# Reading a minibinder's interface with Endonuclease III

Target, Endonuclease III from Spirochaetota: MNRDLLSAMVVERLLQAWPKAETLLRHDNCYQLMIAVILSSRTTDAQVNVVTEKLFRRFPDAKSLAEADGEEVEDLIHSVGFYRVKARHIVAAAAALLEKFDGSVPESMEELLMIPGLGRKGANVVLGDCFGKPAIIVDTHFGRVVRRIGLSDSENPAIVEREVKSLIPSADQTDFSMAANLHGRYVCLSRNPRCSECVVQDVCRYFSDRNRSSDDR

Starting minibinder, 69 residues: MKVLTDEEMERIVRVKREYGLNSLIDLPDEVLDEYGITDYDIKGGRVYLYVKYEGREERVDLTEFMRRR

Co-folded model of the target and the binder:
Amino acid sequence: MNRDLLSAMVVERLLQAWPKAETLLRHDNCYQLMIAVILSSRTTDAQVNVVTEKLFRRFPDAKSLAEADGEEVEDLIHSVGFYRVKARHIVAAAAALLEKFDGSVPESMEELLMIPGLGRKGANVVLGDCFGKPAIIVDTHFGRVVRRIGLSDSENPAIVEREVKSLIPSADQTDFSMAANLHGRYVCLSRNPRCSECVVQDVCRYFSDRNRSSDDR
Amino acid sequence: MKVLTDEEMERIVRVKREYGLNSLIDLPDEVLDEYGITDYDIKGGRVYLYVKYEGREERVDLTEFMRRR
Repeated sequence: MNRDLLSAMVVERLLQAWPKAETLLRHDNCYQLMIAVILSSRTTDAQVNVVTEKLFRRFPDAKSLAEADGEEVEDLIHSVGFYRVKARHIVAAAAALLEKFDGSVPESMEELLMIPGLGRKGANVVLGDCFGKPAIIVDTHFGRVVRRIGLSDSENPAIVEREVKSLIPSADQTDFSMAANLHGRYVCLSRNPRCSECVVQDVCRYFSDRNRSSDDR
Repeated sequence: MKVLTDEEMERIVRVKREYGLNSLIDLPDEVLDEYGITDYDIKGGRVYLYVKYEGREERVDLTEFMRRR
């Protein structure tokens, strides 16, 4: 099947199975979003929102956070996963805004990747929410789903992002990222995927290859 | 017995490099679960990995493995 035809079918079906949900990370501006995104790794959006409410009240801008006492930051965010390194990262990220980007969150992937604690996934969230740029967010769930279906062959997240971006209409990219992630969490499992419940089973390369191996018995 | 062997530490760093990850926090769930990784920290020019080992959180110095190319 042509990858363009495959992608169109997969997008339609996954968006129907996983309707659009609201973003859960609370923020008043791009500085707050960037910090929240750094904190969101391996932590629920709800838990991030609990700690950022206190954090932004205490450190309302990049200057105040860049000058913060590290132990105080650790205490404020203690309940999020990886809080030690995240405390280092958000203080350093605030300092980077002041030192390298004139106090503003930069608008390019290349510049965002210079910010401590902000990876490609987080940078895509910032680009989409702050600057209206369509974003494909690649994590292990997303990567597994698109590789198994046949939309990408790569294990490299940057390559997966680029390949999938070229196949998906810009207007659908953010919603597709969410839908494919949810599909990986609940249906296309790492072990024992629930292919009998998969809305794209009939066009899935992984499922076809499994059945071909079984039929070759 | 070591909390993590040299081979395990080398594999963790290799996965980070192969995936082009900016931070160890972004390691795949399978890798984090396999080694019990719960946090890391950069302090005093050193990189520390925190792992759950025998019911406790233990600190492992990963600095020399992070410097290898």

The site centred on the target's Phe82 to His89 stretch, most of it helical, and the loop carrying its Arg42. The structures were computed and every verdict on binding was drawn from them, with nothing measured.

Each mutant was built from and compared with the reference, meaning the best design up to that point. All substitutions were in the binder.

## Around the target's Arg42 and Arg84

Leu27Phe + Asp29Tyr + Asp39Gly was a far poorer predicted binder than the starting design. Leu27 had offered a backbone hydrogen bond, and Asp29 a salt bridge, to the target's Arg42. Asp39, in the first strand, had formed a salt bridge and a backbone-directed hydrogen bond with the target's Arg84. The mutant could not be placed reliably, plausibly because two acids facing arginines were gone, though no single substitution could be blamed.

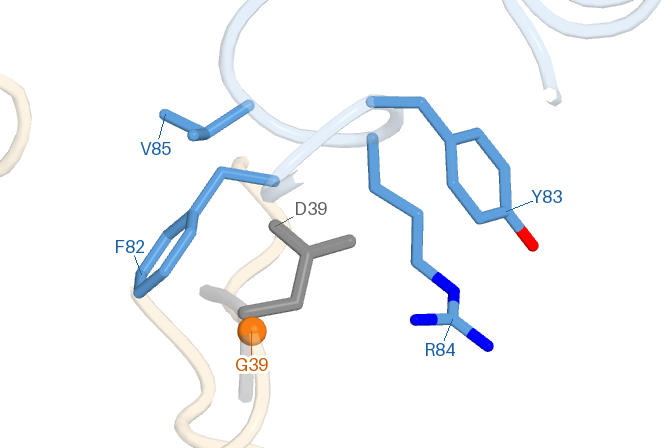
Asp39Gly beside target residues Phe82 to Val85, with the old side chain gray, the new one orange and the target's residues blue. Throughout, dashed lines are the polar contacts of just the one model drawn; the text counts only contacts that most of the models share.

Tyr50Glu + Glu57Tyr was also expected to be a much weaker binder. Tyr50, in the second strand, had lain against the target's Arg84, while Glu57, in the third, paired with its charge. Exchanging them left the binding mode uncertain, suggesting that ring and acid each needed their own position.

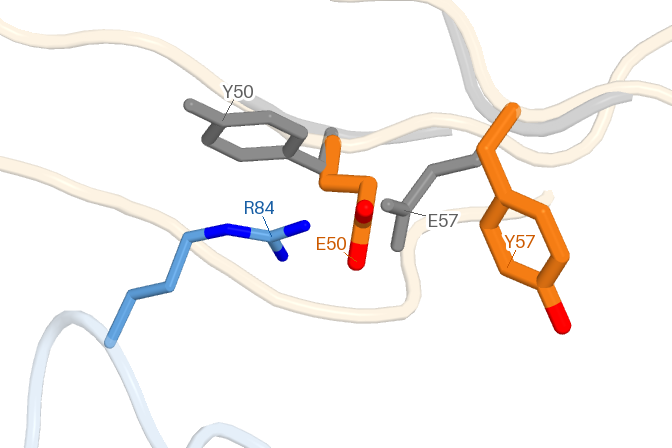
Tyr50Glu + Glu57Tyr with the target's Arg84.

## The His89 edge and the first strand

Ser23Asp was predicted to improve binding. The loop serine had only grazed the target's His89, whereas aspartate hydrogen-bonded to it. A carboxylate reaches farther than serine's hydroxyl and readily accepts a hydrogen bond from histidine, which probably explained the gain. This mutant became the reference.

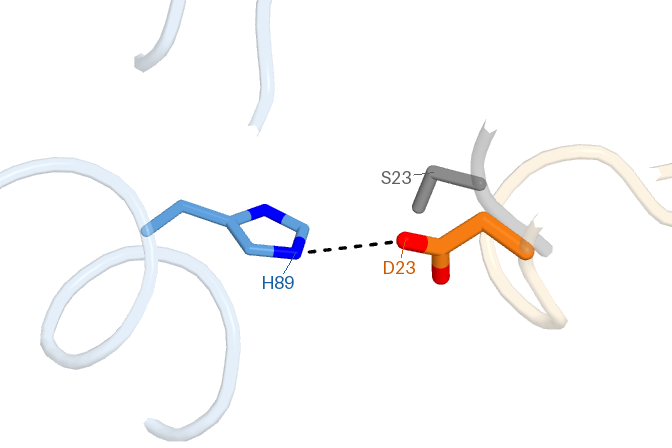
Ser23Asp with the target's His89.

Asp39Glu + Glu57Leu was predicted to impair binding severely. In the reference, Asp39 hydrogen-bonded to the target's backbone at Tyr83, Arg84 and Val85, and both acids formed salt bridges with Arg84. No dependable complex emerged for the mutant. Glutamate may have been too long for that backbone niche, and leucine could not replace the charge at 57.

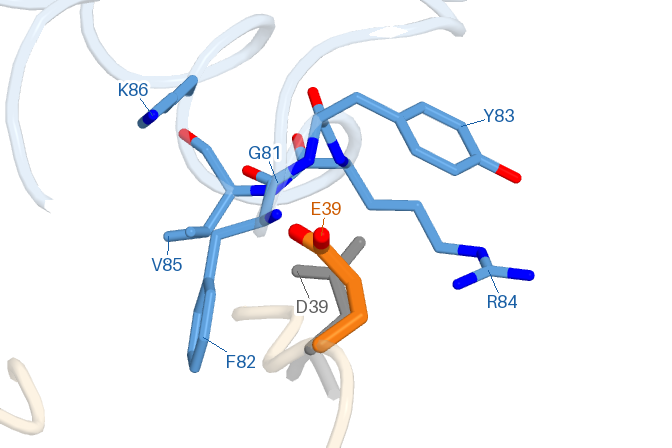
Asp39Glu beside target residues Gly81 to Lys86.

With Asn22Asp + Lys43Ile, predicted binding was essentially unchanged, and the reference stayed. Loop position 22 had no consistent partner as either residue. Lys43, in the first strand, had sat near the like-charged Arg88 of the target, which isoleucine merely brushed. Removing that apparent repulsion brought no net benefit in this pair.

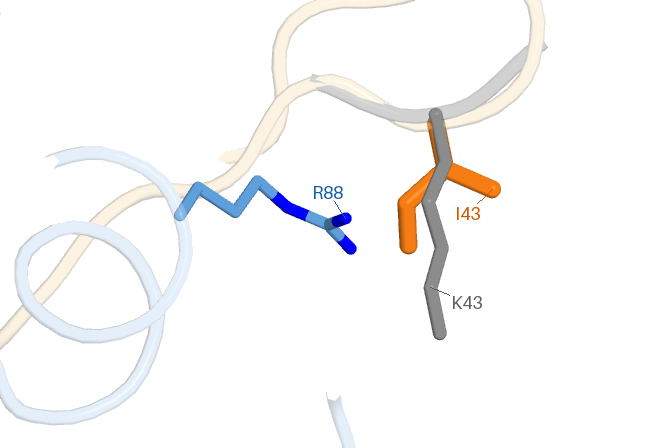
Lys43Ile with the target's Arg88.

## The second helix and its neighbours

Leu32Phe + Tyr50Leu gave a much poorer predicted binder. Leu32, in the second helix, had nestled against the target's Arg42 and Phe82, and Tyr50 against its Arg84. The mutant's position on the target was unresolved, so crowding by the larger residue at 32 and loss of the ring at 50 were both possible causes.

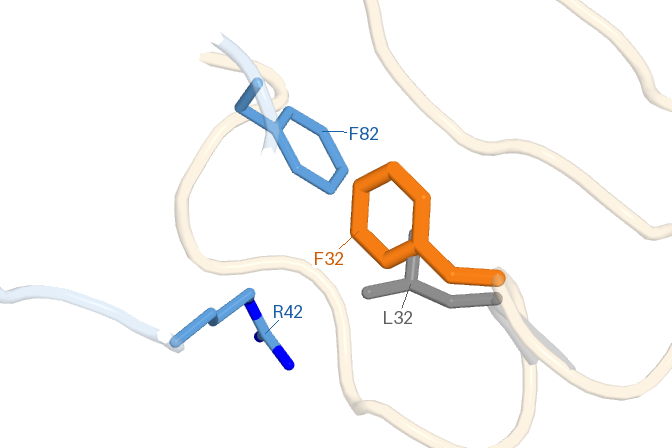
Leu32Phe with the target's Arg42 and Phe82.

Asn22Arg + Leu32Ile was expected to be a stronger binder, and both substitutions were carried forward. Where asparagine had lacked a partner, the long arginine hydrogen-bonded to the backbone of the target's Leu113. Ile32 still touched the target's Arg42 but not Phe82, which the binder's Ile37 contacted. Binder Lys43 also no longer sat close to target Arg88. The new hydrogen bond was an attractive explanation, but neither substitution was tested alone.

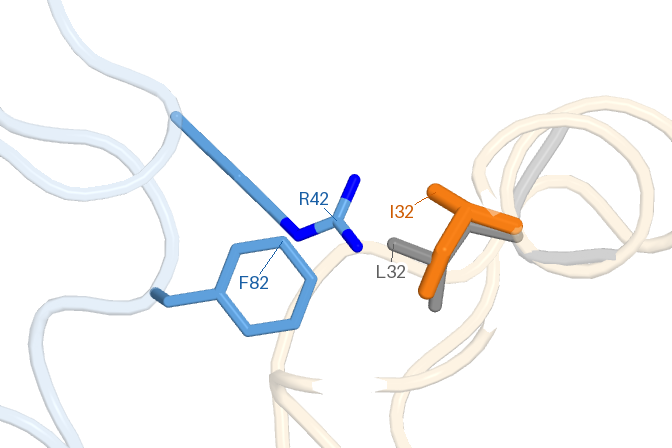
Leu32Ile with the target's Arg42 and Phe82.

## Phe82, Arg84 and the surrounding loops

Asp39Arg, on its own, was predicted to impair binding drastically, leaving no trustworthy arrangement of the two chains. Aspartate had touched the target's Phe82, bonded to the backbone from Tyr83 to Val85, and paired with Arg84. Backbone NH groups at the start of a helix suit a small anion, so arginine probably brought both the wrong charge and too much bulk.

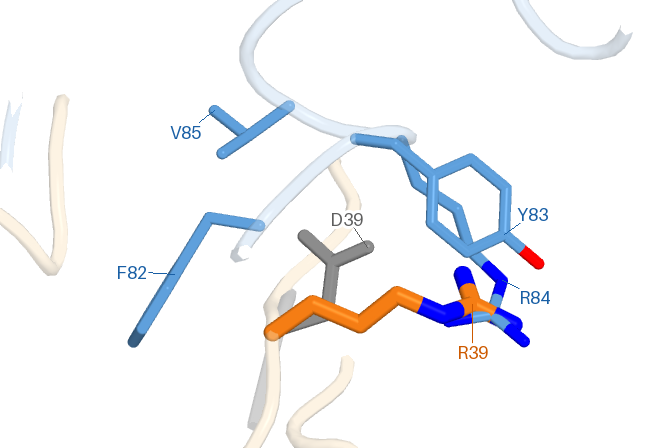
Asp39Arg beside target residues Phe82 to Val85.

Asp26Gly + Ile32Leu + Tyr50Pro was a far poorer predicted binder. Loop residue Asp26 had lightly touched the target's Arg42, Ile32 had leaned on that residue, and Tyr50 on its Arg84. The mutant's contacts could not be established. Leucine at 32 had served in earlier references, so suspicion fell more on the other two, especially proline, which disrupts a strand's hydrogen bonding.

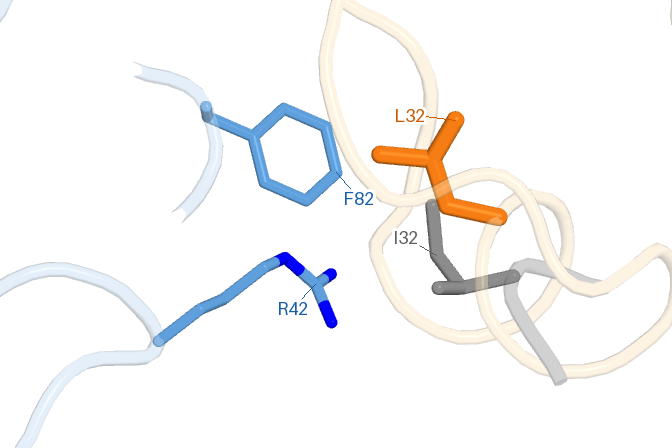
Ile32Leu with the target's Arg42 and Phe82.

The mutant Asp26Asn + Ile32Lys + Ile37Ala was likewise expected to be far weaker, with no settled binding mode. It removed an acid near the target's Arg42, put a positive charge where Ile32 had met that arginine, and shortened loop residue Ile37, which had covered the target's Phe82. Repulsion and lost hydrophobic contact may both have contributed.

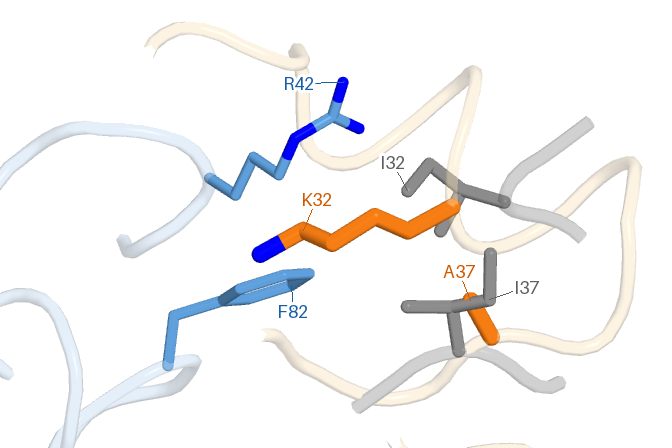
Ile32Lys + Ile37Ala with the target's Arg42 and Phe82.

Tyr50Leu alone was a poorer predicted binder. Leucine still touched the target's Arg84, but the backbone hydrogen bond between binder Tyr40 and target Val85 disappeared, and binder Arg59 came close to the like-charged Arg84. An aromatic ring can stack against arginine's flat, charged end, so tyrosine may have steadied this region in a way leucine could not.

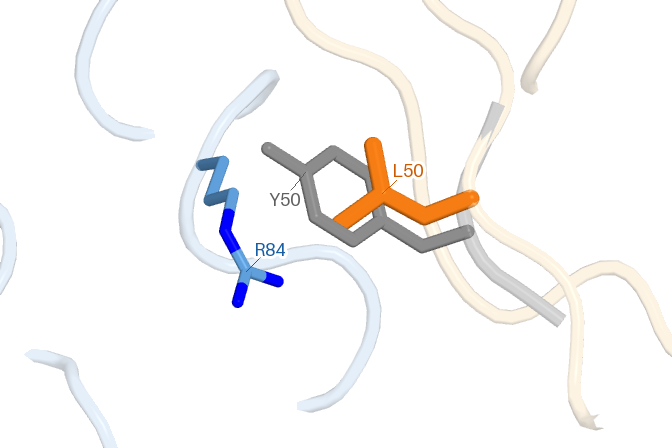
Tyr50Leu with the target's Arg84.

Ile25Tyr was expected to be a weaker binder. The loop isoleucine had rested against the target's Phe82 and Lys86. Tyrosine kept the backbone hydrogen bond to Arg42 and the Phe82 contact, lost Lys86, touched Val85 and His89, and hydrogen-bonded to Ser41, all on the target. These contacts did not explain the decline, a reminder that a busier interface need not be a better one.

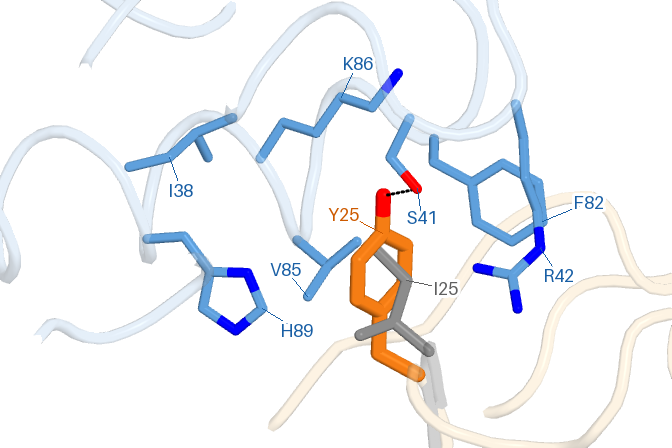
Ile25Tyr among the target's Ser41, Arg42, Phe82, Val85, Lys86 and His89.

## Backbone contacts at Val85, Arg42 and Leu113

Lys2Arg + Tyr40Glu was predicted to impair binding sharply. Lys2, near the binder's N-terminus, had no lasting contact with the target. Tyr40, in the first strand, had lain against the target's Val85 and shared a backbone hydrogen bond with it. The mutant could not be positioned with any certainty, and the cause remained open.

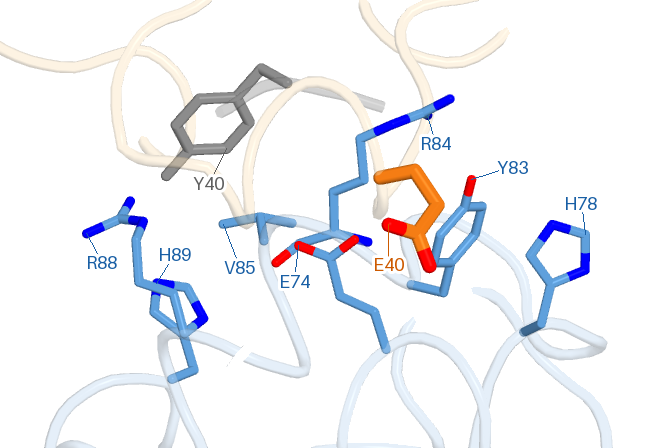
Tyr40Glu with the target's Arg84, Val85, Arg88 and His89.

Leu27Asp produced a much poorer predicted binder, again without a credible complex. Leu27 had bonded to the target's Arg42 through its backbone, which aspartate could in principle also do. The leucine side chain may therefore have supported the loop's shape, a role that a nearby arginine would not make an acid fit to play.

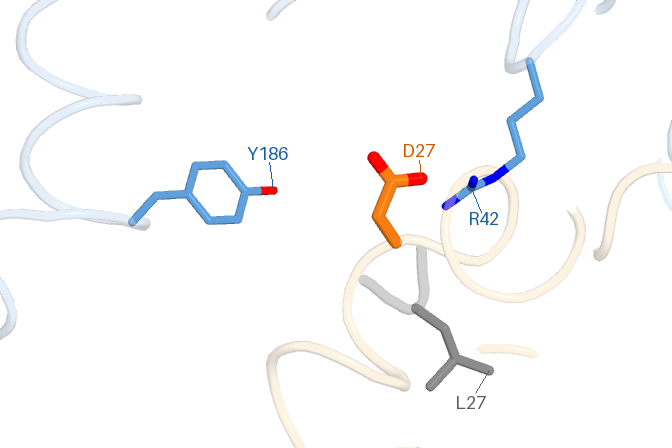
Leu27Asp with the target's Arg42 and Tyr186.

Tyr19Gln + Tyr40Glu + Ile42Glu was a better predicted binder and became the reference. Position 19, in the first helix, stayed clear of the target. Glu40 preserved both the backbone bond and the contact with the target's Val85, and Glu42, in the same strand, touched its Arg88 as isoleucine had. Binder Asp23 gained contact with target His89, and binder Ile25 with target Val85.

Added negative charge may have suited this basic surface, although no new salt bridge appeared and credit could not be divided. Tyr40Glu had also been in a much weaker predicted binder, so its effect seemed to depend on the accompanying substitutions.

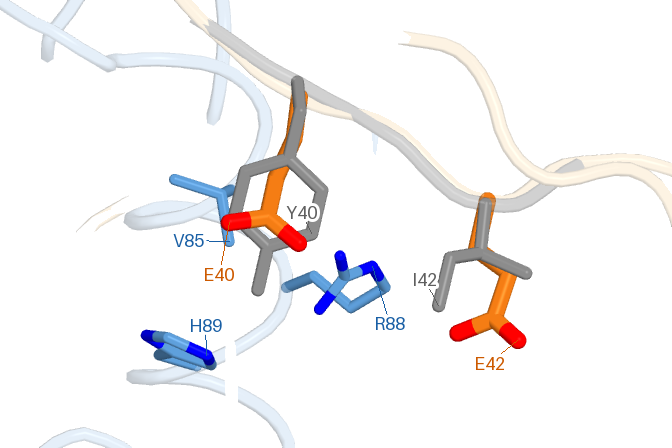
Tyr40Glu + Ile42Glu with the target's Val85, Arg88 and His89.

Arg22Lys + Glu57Pro was predicted to impair binding. Arg22 had hydrogen-bonded to the target's backbone at both Leu113 and Leu118, while lysine, with its single amino group, kept only Leu113. Proline at 57 gave up the salt bridge to the target's Arg84 and may have distorted the third strand. Either loss could have mattered.

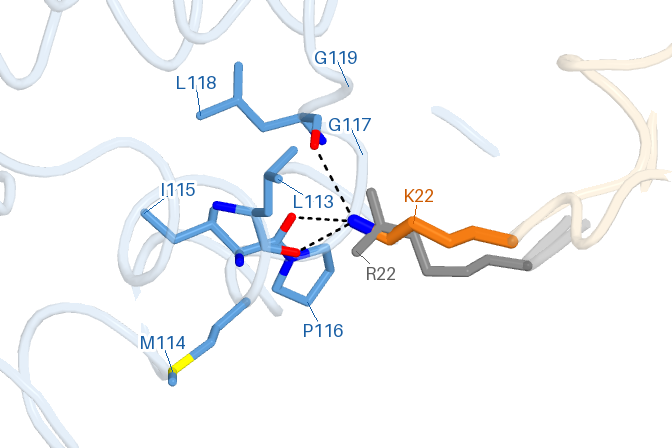
Arg22Lys beside target residues Leu113 to Gly119.

## The whole interface

The best design carried Tyr19Gln + Asn22Arg + Ser23Asp + Leu32Ile + Tyr40Glu + Ile42Glu. It was expected to be a far stronger binder than the start, and its interface was modelled with confidence.

Final sequence: MKVLTDEEMERIVRVKREQGLRDLIDLPDEVIDEYGITDEDEKGGRVYLYVKYEGREERVDLTEFMRRR

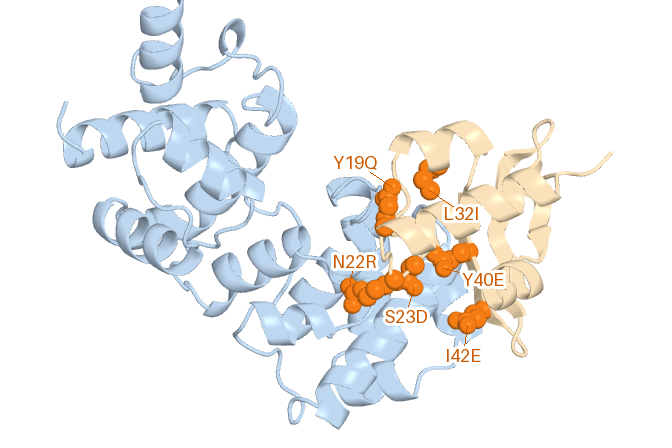
The final complex, with the target pale blue, the binder pale orange and side chains that differ from the start as orange spheres.

The predictions favored surrounding the target's Arg84 with a short acid at binder position 39, an aromatic ring at 50 and an acid at 57. Near its Arg42 and Phe82, they favored aliphatic side chains at 25, 27, 32 and 37, with Asp29 supplying a salt bridge. At the edges, they favored Asp23 for the target's His89 and Arg22 for its backbone at Leu113 and Leu118. Glutamates at 40 and 42 suited its Val85 and Arg88 in combination with Gln19. Of the retained substitutions, only Ser23Asp was tested alone.

The clearest things to avoid, by these predictions, were arginine at 39, aspartate at 27, tyrosine at 25 and loss of the ring at 50. Combinations that put proline in a strand, or an aromatic or positive residue at 32, also fared poorly.